Mutational series of a nanobody against bacterial HicA

The starting design is a 121-residue nanobody (VHH) modelled against the bacterial protein HicA, with its CDR3 loop lying along a target strand and the neighbouring helix.

HicA sequence: MNSKQKKTLVAVFKDPVSGTIEWAALENLLVAAGANVIEGNGSRVKFEKDGIIASFHLPHPNKEAKRYQVRDAREFLTQIGVEP

Starting nanobody sequence: EVQLVESGGGLVQPGGSLTLSCAASGSGLIIDDMAWYRQAPGKKRELVAGITDGGNTKYMDSVKGRFTISRDNAKNSVYLQMNSLRAEDTAVYYCTAEVKRRLSSIEDRYWGQGTLVTVSS

Predicted complex (target, then binder):
């Protein structure tokens, strides 16, 4: 995990929940944390590690992840044992 | 505890038909996607067909027009109707279910034990 991804990890765990994290940065963080991308349908993408799945709808047309998606990513990272 | 139980496998002649069934057991299950995978000896496990909770389906190319996936959400069950079976369809077939955790956006993927389908003269 590089320094940019570590900064994103810190931002995901910040309270109040950030609304400024780019979706691309969030996706890169999840992959760097060891998640596999499972084929999604349309605007849907799933991340899986050890049978644990987080499902997201892409934040179209905005490039920033929605706050609830950041919250969902935090929960997923916690469940797979990844914290800042 | 979530368990997936497959049934309906067996020996069938080429051109024959089989229906596979899979039921998810457990209390209060909320199931997202369900699917059938298969694995032949010496090959990687491959997705055969998938179905969303809303009924959207996806098939591997070699089974389109021959296999039909369906589900009964009230029974937490998924089915695979296999028609015009070929020797190449011989494999162990596994069902999967992605089960939503209570009070969470996280899901868990469960696998059945598998049911053998043999297509042979």
């Amino acid at each position: 995990m590089n320094s940019k991804q570590k900064k994103t990890l810190v931002a995901v765990f910040k309270d109040p929940v950030s609304g400024t994290i780019e979706w691309a940065a969030l996706e890169n963080l999840l992959v760097a944390a060891g998640a596999n991308v499972i084929e999604g349908n349309g605007s849907r993408v799933k991340f899986e590690k050890d049978g644990i799945i987080a499902s997201f709808h892409l934040p179209h047309p905005n490039k920033e992840a929605k706050r609830y998606q950041v919250r969902d990513a935090r929960e997923f990272l916690t469940q797979i044992g990844v914290e800042p | 505890e979530v368990q997936l139980v497959e049934s309906g496998g067996g020996l069938v002649q080429p051109g024959g038909s089989l229906t596979l069934s899979c039921a998810a057991s457990g209390s209060g299950l909320i199931i997202d996607d369900m699917a059938w995978y298969r694995q032949a000896p010496g090959k990687k496990r491959e997705l055969v067909a998938g179905i969303t909770d809303g009924g959207n389906t996806k098939y591997m190319d070699s089974v389109k027009g021959r296999f039909t996936i369906s589900r009964d959400n009230a029974k937490n069950s998924v089915y695979l109707q296999m028609n015009s079976l070929r020797a190449e369809d011989t494999a162990v077939y596994y069902c999967t279910a992605e089960v939503k955790r209570r009070l969470s956006s996280i899901e868990d993927r469960y696998w059945g034990q598998g049911t053998l389908v043999t297509v042979s003269s």

Numbering is sequential along each chain, without an antibody scheme. Binder Asp32 and Asp33 in CDR1 form salt bridges with target Arg44 and Lys46. In CDR3, Glu98 also pairs with target Lys46 and rests against Ile53, while binder Glu107 and Arg109 make backbone-to-backbone hydrogen bonds with target Ile53 and Gly51, respectively. At the helix, binder Arg101, Ser104 and Ser105 hydrogen-bond to target Gln79, Glu75 and Asp72, respectively, and binder Ile106 lies against target Glu75 and Phe76.

All structures and outcomes are computed rather than measured, with changes in binding reflecting how a structure prediction model rates each variant's interface. Each design is built on, and compared with, the best design so far.

1. K58R with D108S ranks about the same as the starting design. In CDR2, Lys58 only grazes target Glu39, whereas Arg58 hydrogen-bonds to its backbone. Binder position 108 stays at the fringe of target Gly51 and Ile52, and binder Ile106 gains contact with target Ala54. The added contacts bring no clear benefit, and neither mutation is kept.

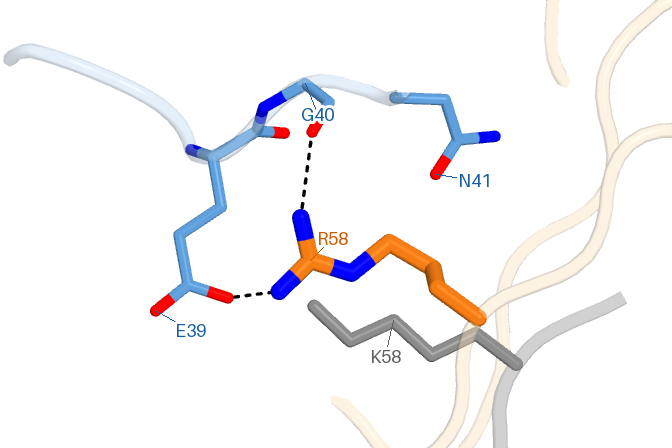
K58R beside target Glu39, Gly40 and Asn41, with the old side chain gray, the new one orange and target residues blue. Here and below, any dashes link polar atoms that lie close in one sampled model; the discussion ignores those that don't recur across predictions.

2. E107D leaves computed binding essentially unchanged and is not kept. The shorter aspartate retains the backbone bond to target Ile53 but no longer packs against it. Binder Asp32 loses its salt bridges, while Ile106 reaches target Ala54. Trading one acid for another appears to matter little here.

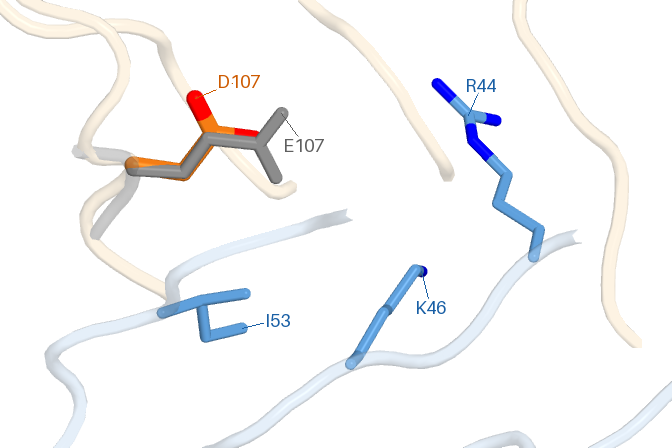
E107D with target Arg44, Lys46 and Ile53.

3. Together, D32E and S104G rank far worse. They lengthen the acid that pairs with target Arg44 and Lys46 and remove the hydroxyl that bonds to target Glu75. Glycine may also loosen CDR3, but the complex cannot be modelled reliably, and neither mutation can be singled out.

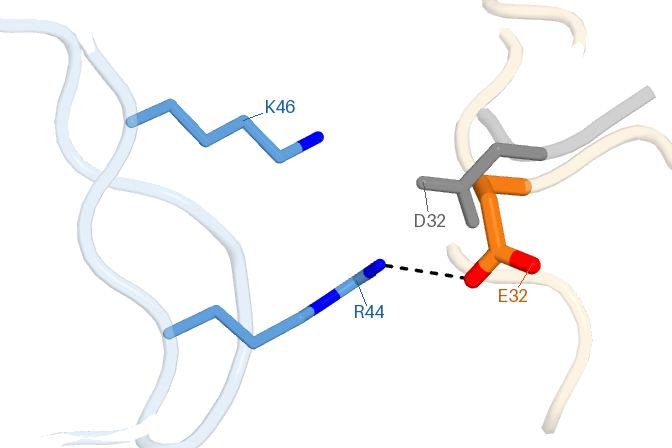
D32E with target Arg44 and Lys46.

4. D108N underperforms in silico. Binder Asp108 only brushes target Gly51 and Ile52, and with the amide the nanobody's placement becomes uncertain. The contacts do not explain this result, particularly as design 1 tolerates loss of the same charge.

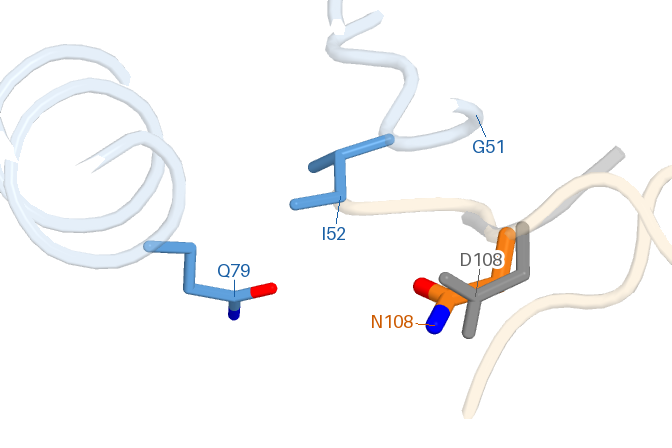
D108N near target Gly51, Ile52 and Gln79.

5. With S104R, computed binding goes down. The original serine hydrogen-bonds to Glu75 on the target helix. Arginine could in principle pair with that acid, but no dependable binding mode emerges, suggesting that complementary charge is not enough at this position.

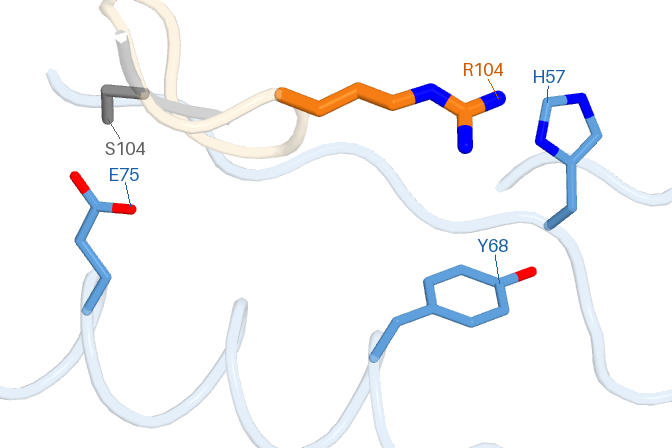
S104R laid onto the earlier design's pose, with target His57, Tyr68 and Glu75.

6. E107Y ranks far better and becomes the best design so far. Like the glutamate it replaces, Tyr107 bonds to the backbone of target Ile53 and packs against that residue, so the contacts alone do not explain the gain. An uncharged, more hydrophobic side chain plausibly suits the neighbouring isoleucine better than either acid does.

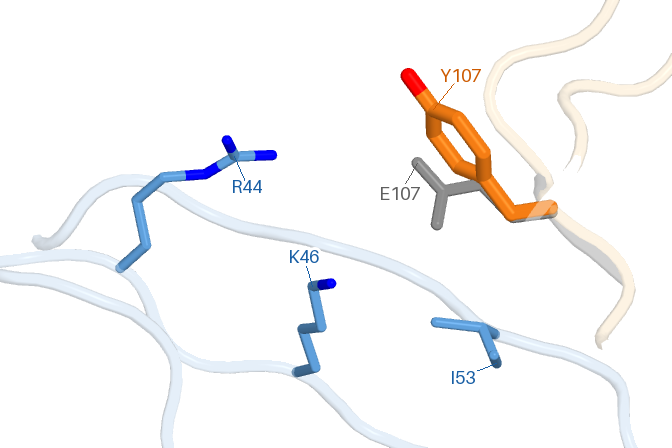
E107Y with target Arg44, Lys46 and Ile53.

7. R101I is far inferior by the score. Binder Arg101 hydrogen-bonds to target Gln79, which the branched hydrocarbon side chain of isoleucine cannot do. Losing that bond is a possible cause, although the new complex is too uncertain for its contacts to be read.

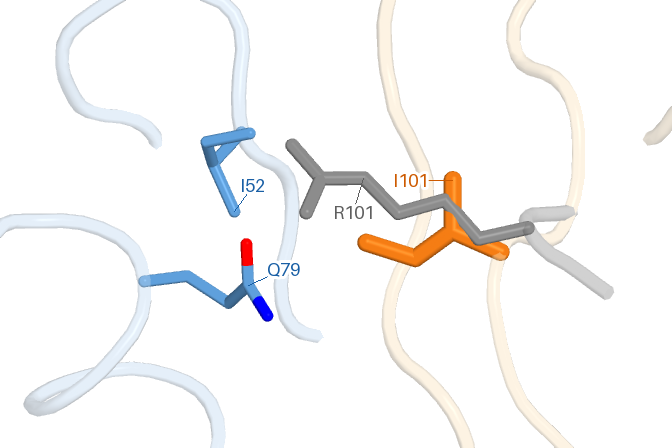
R101I beside target Ile52 and Gln79.

8. Computed binding falls sharply with D32W and S104Y. Trp32 lies against target Arg44 but forfeits the aspartate's salt bridges, and Tyr104 trades the hydrogen bond to target Glu75 for packing against Arg71 and Glu75. Binder Ser105 stops packing on target Asp72 but gains backbone hydrogen bonds with it and with Ser55, while binder Ile106 meets target Ala54. The new contacts apparently fail to replace the polar ones lost, though each mutation's share is unknown.

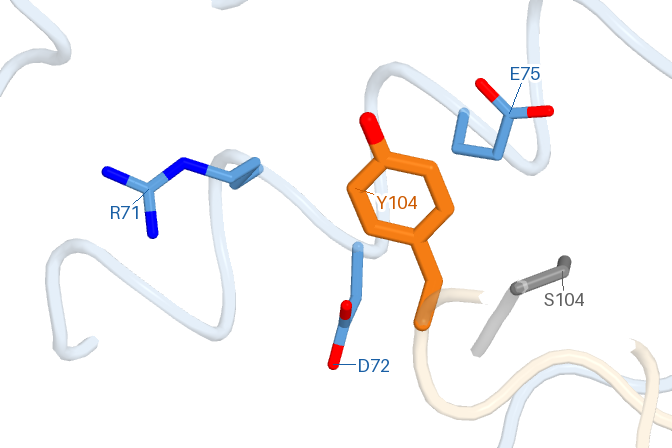
S104Y with target Arg71, Asp72 and Glu75.

9. Y107L with R109L ranks level with the best design so far and is not carried forward. The backbone bonds to target Ile53 and Gly51 persist, both leucines contact Ile53, and binder Leu109 adds packing against target Gly51. This suggests that position 107 need not be aromatic, at least in this pairing.

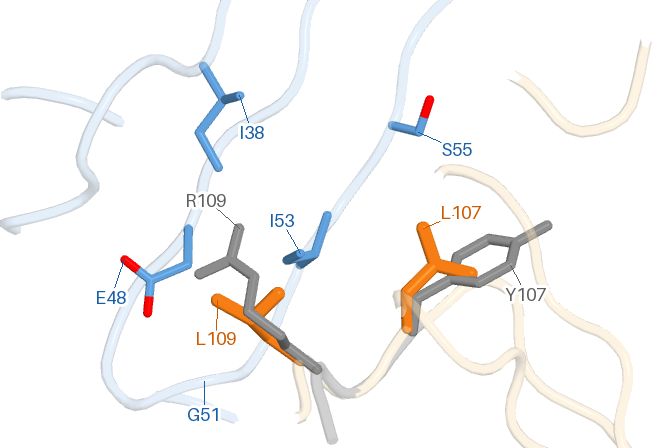
Y107L and R109L with target Ile38, Glu48, Gly51, Ile53 and Ser55.

10. I106L outperforms the best design so far in silico and is kept alongside E107Y. Where isoleucine contacts target Glu75 and Phe76, leucine also reaches Ala54 and Gln79. Moving the branch point away from the backbone seems to improve the fit between the target's strand and helix. Binder Lys58 also gains a hydrogen bond to the backbone of target Glu39.

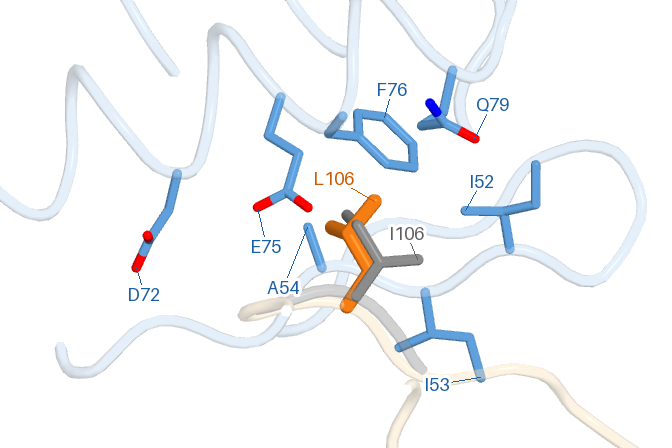
I106L among target Ala54, Glu75, Phe76, Gln79 and their neighbours.

11. R101Q ranks worse. Glutamine preserves the hydrogen bond to target Gln79 but lacks the packing against target Ile52 that arginine has in design 10. Binder Ser104 and Ser105 also lose hydrogen bonds to target Glu75, and Ser105 no longer rests on target Asp72. The loop may therefore sit less snugly on the helix.

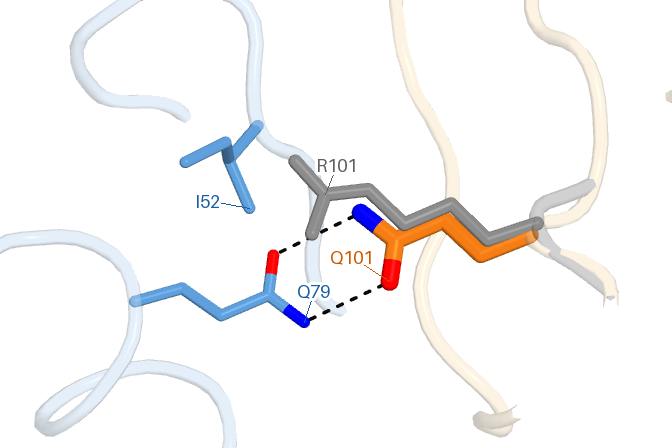
R101Q beside target Ile52 and Gln79.

12. When D33E accompanies R101Q, computed binding goes up, and both mutations are carried forward. Glu33 pairs with target Lys46 alone, whereas Asp33 also pairs with target Arg44. Gln101 again holds target Gln79 without contacting Ile52, and binder Arg109 gains packing and a salt bridge with target Glu48. Binder Lys58 and Ser104 lose their hydrogen bonds, and Ser105 its packing on target Asp72. Comparison with design 11 credits D33E in this background, perhaps because the longer acid lets the interface settle differently.

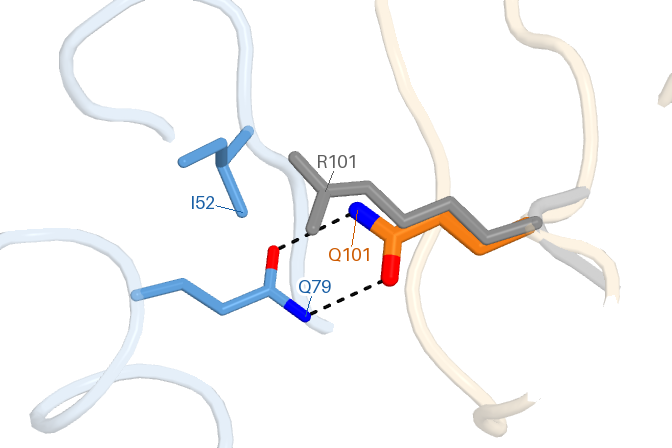
R101Q in design 12, with target Ile52 and Gln79.

13. D32E with E98F underperforms by a wide margin in silico. Glu32 keeps the salt bridge to target Lys46 and adds one to Arg44 and a hydrogen bond to Ser55. Binder Phe98 lies against target Lys46 and Ile53 but cannot pair with the lysine's charge. Elsewhere, binder Thr52 and Tyr107 gain packing, while Arg109 loses its packing on target Glu48. Replacing an acid with a nonpolar ring beside the lysine may be costly, but neither mutation is tested alone.

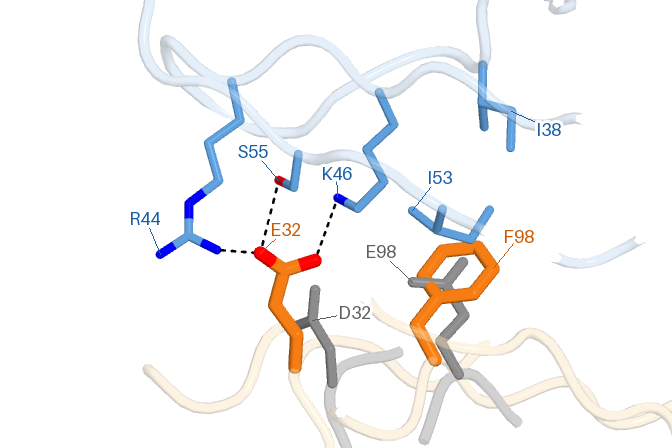
D32E and E98F with target Ile38, Arg44, Lys46, Ile53 and Ser55.

14. Q101S ranks far worse. Glutamine hydrogen-bonds to target Gln79, whereas serine makes no persistent contact with HicA and is probably too short. Together with the isoleucine result, this suggests that binder position 101 needs both reach and a polar tip.

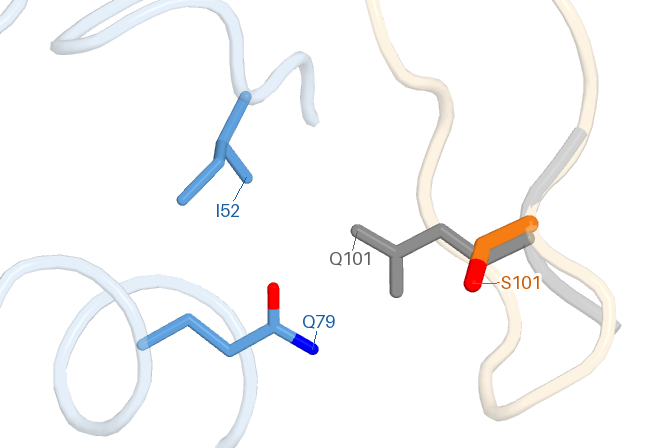
Q101S beside target Ile52 and Gln79.

15. L106F lowers computed binding greatly. Phenylalanine touches all of the leucine's partners plus target Ile52 and Asp72, but binder Ser105 loses its hydrogen bond to that aspartate. The ring may be too bulky for the space, disturbing the loop even as it touches more of the target.

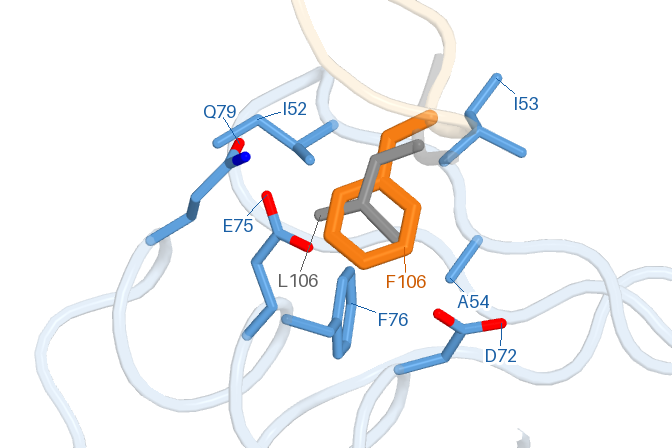
L106F among target Ile52, Ala54, Asp72, Glu75, Phe76 and Gln79.

16. R109Y is inferior by the score. Tyrosine retains the backbone bond to target Gly51 and the packing against Gly51 and Ile53, and binder Tyr107 gains packing on that isoleucine. The arginine's salt bridge and packing with target Glu48 disappear, which may explain the decline. Design 9 tolerates leucine here, but its parent has no such bridge to lose.

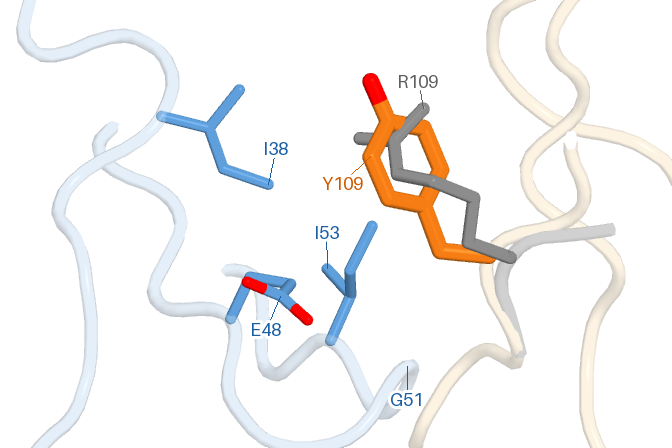
R109Y with target Ile38, Glu48, Gly51 and Ile53.

17. N56S makes no appreciable difference to the ranking and is not kept. Asn56 in CDR2 rests against target Asn41, which the smaller serine scarcely reaches. That contact seems to contribute little.

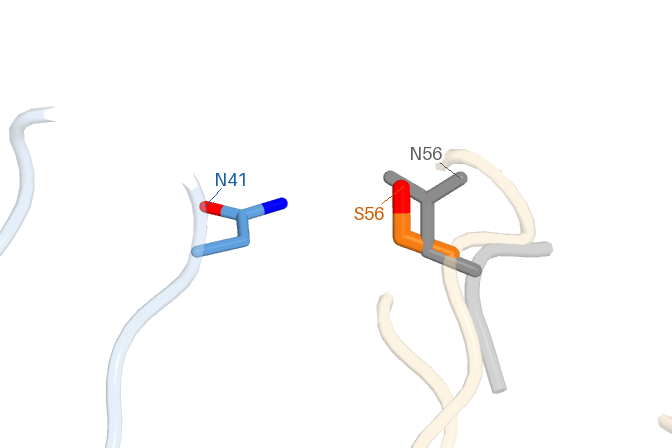
N56S beside target Asn41.

18. Computed binding holds steady with T52Q, and threonine is retained. Thr52 in CDR2 skims target Asn41, while the longer glutamine skims target Arg44 instead. Neither engages closely, consistent with a peripheral position.

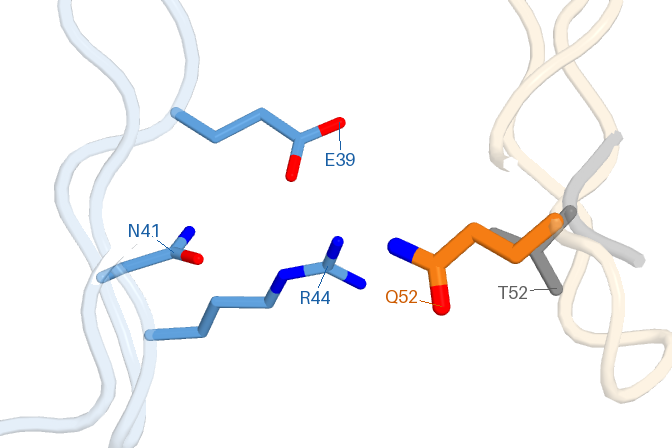
T52Q near target Glu39, Asn41 and Arg44.

19. The combination of E98D and R109P ranks far worse. It shortens the acid that contacts target Lys46 and Ile53 and removes the arginine that pairs with target Glu48. Proline also lacks an amide hydrogen and constrains the chain, so it could disrupt backbone pairing with target Gly51. No reliable arrangement is predicted, and the two effects cannot be separated.

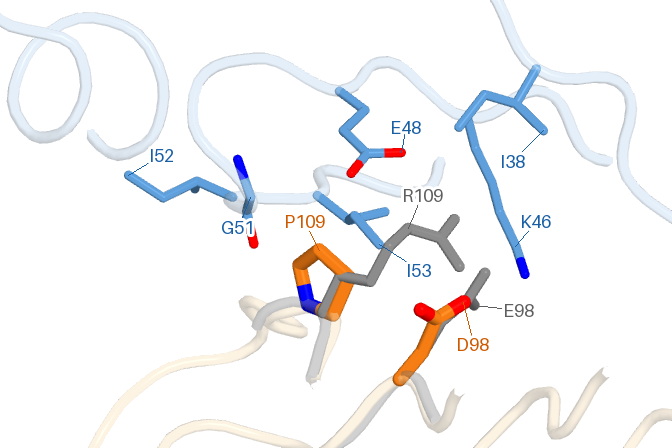
E98D and R109P laid onto the earlier design's pose, with target Lys46, Glu48, Gly51 and Ile53.

The best design overall is design 12, which carries D33E, R101Q, I106L and E107Y. It ranks far better than the starting design, and its interface is predicted with confidence.

Final nanobody sequence: EVQLVESGGGLVQPGGSLTLSCAASGSGLIIDEMAWYRQAPGKKRELVAGITDGGNTKYMDSVKGRFTISRDNAKNSVYLQMNSLRAEDTAVYYCTAEVKQRLSSLYDRYWGQGTLVTVSS

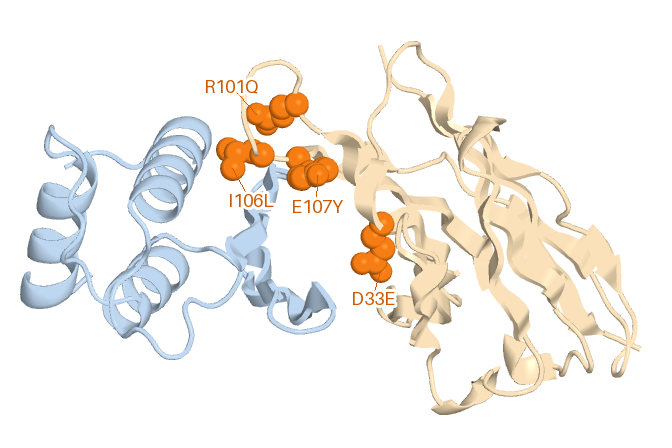
The whole final complex, with HicA pale blue, the nanobody pale orange and side chains that differ from the start as orange spheres.

Against HicA, the predictions favor a CDR3 that pairs its backbone with target Gly51 and Ile53 and places hydrophobic side chains nearby. At binder position 107, tyrosine is preferred to an acid, and leucine may also serve. At position 106, leucine appears to fit between strand and helix better than isoleucine or phenylalanine. Position 101 calls for a long polar side chain that reaches target Gln79, with glutamine coming out ahead only in combination with binder Glu33.

Around this core, the predictions favor binder Asp32, Glu33 and Glu98 gathered on target Lys46, binder Arg109 paired with target Glu48, and binder Ser105 bonded to target Asp72. The CDR2 mutations tried have little effect. Changes to avoid are isoleucine or serine at binder position 101, arginine at 104, phenylalanine at 106, asparagine at 108 and tyrosine at 109. Every design that replaces binder Asp32 or Glu98 also ranks far worse, although each carries another mutation that may share the responsibility.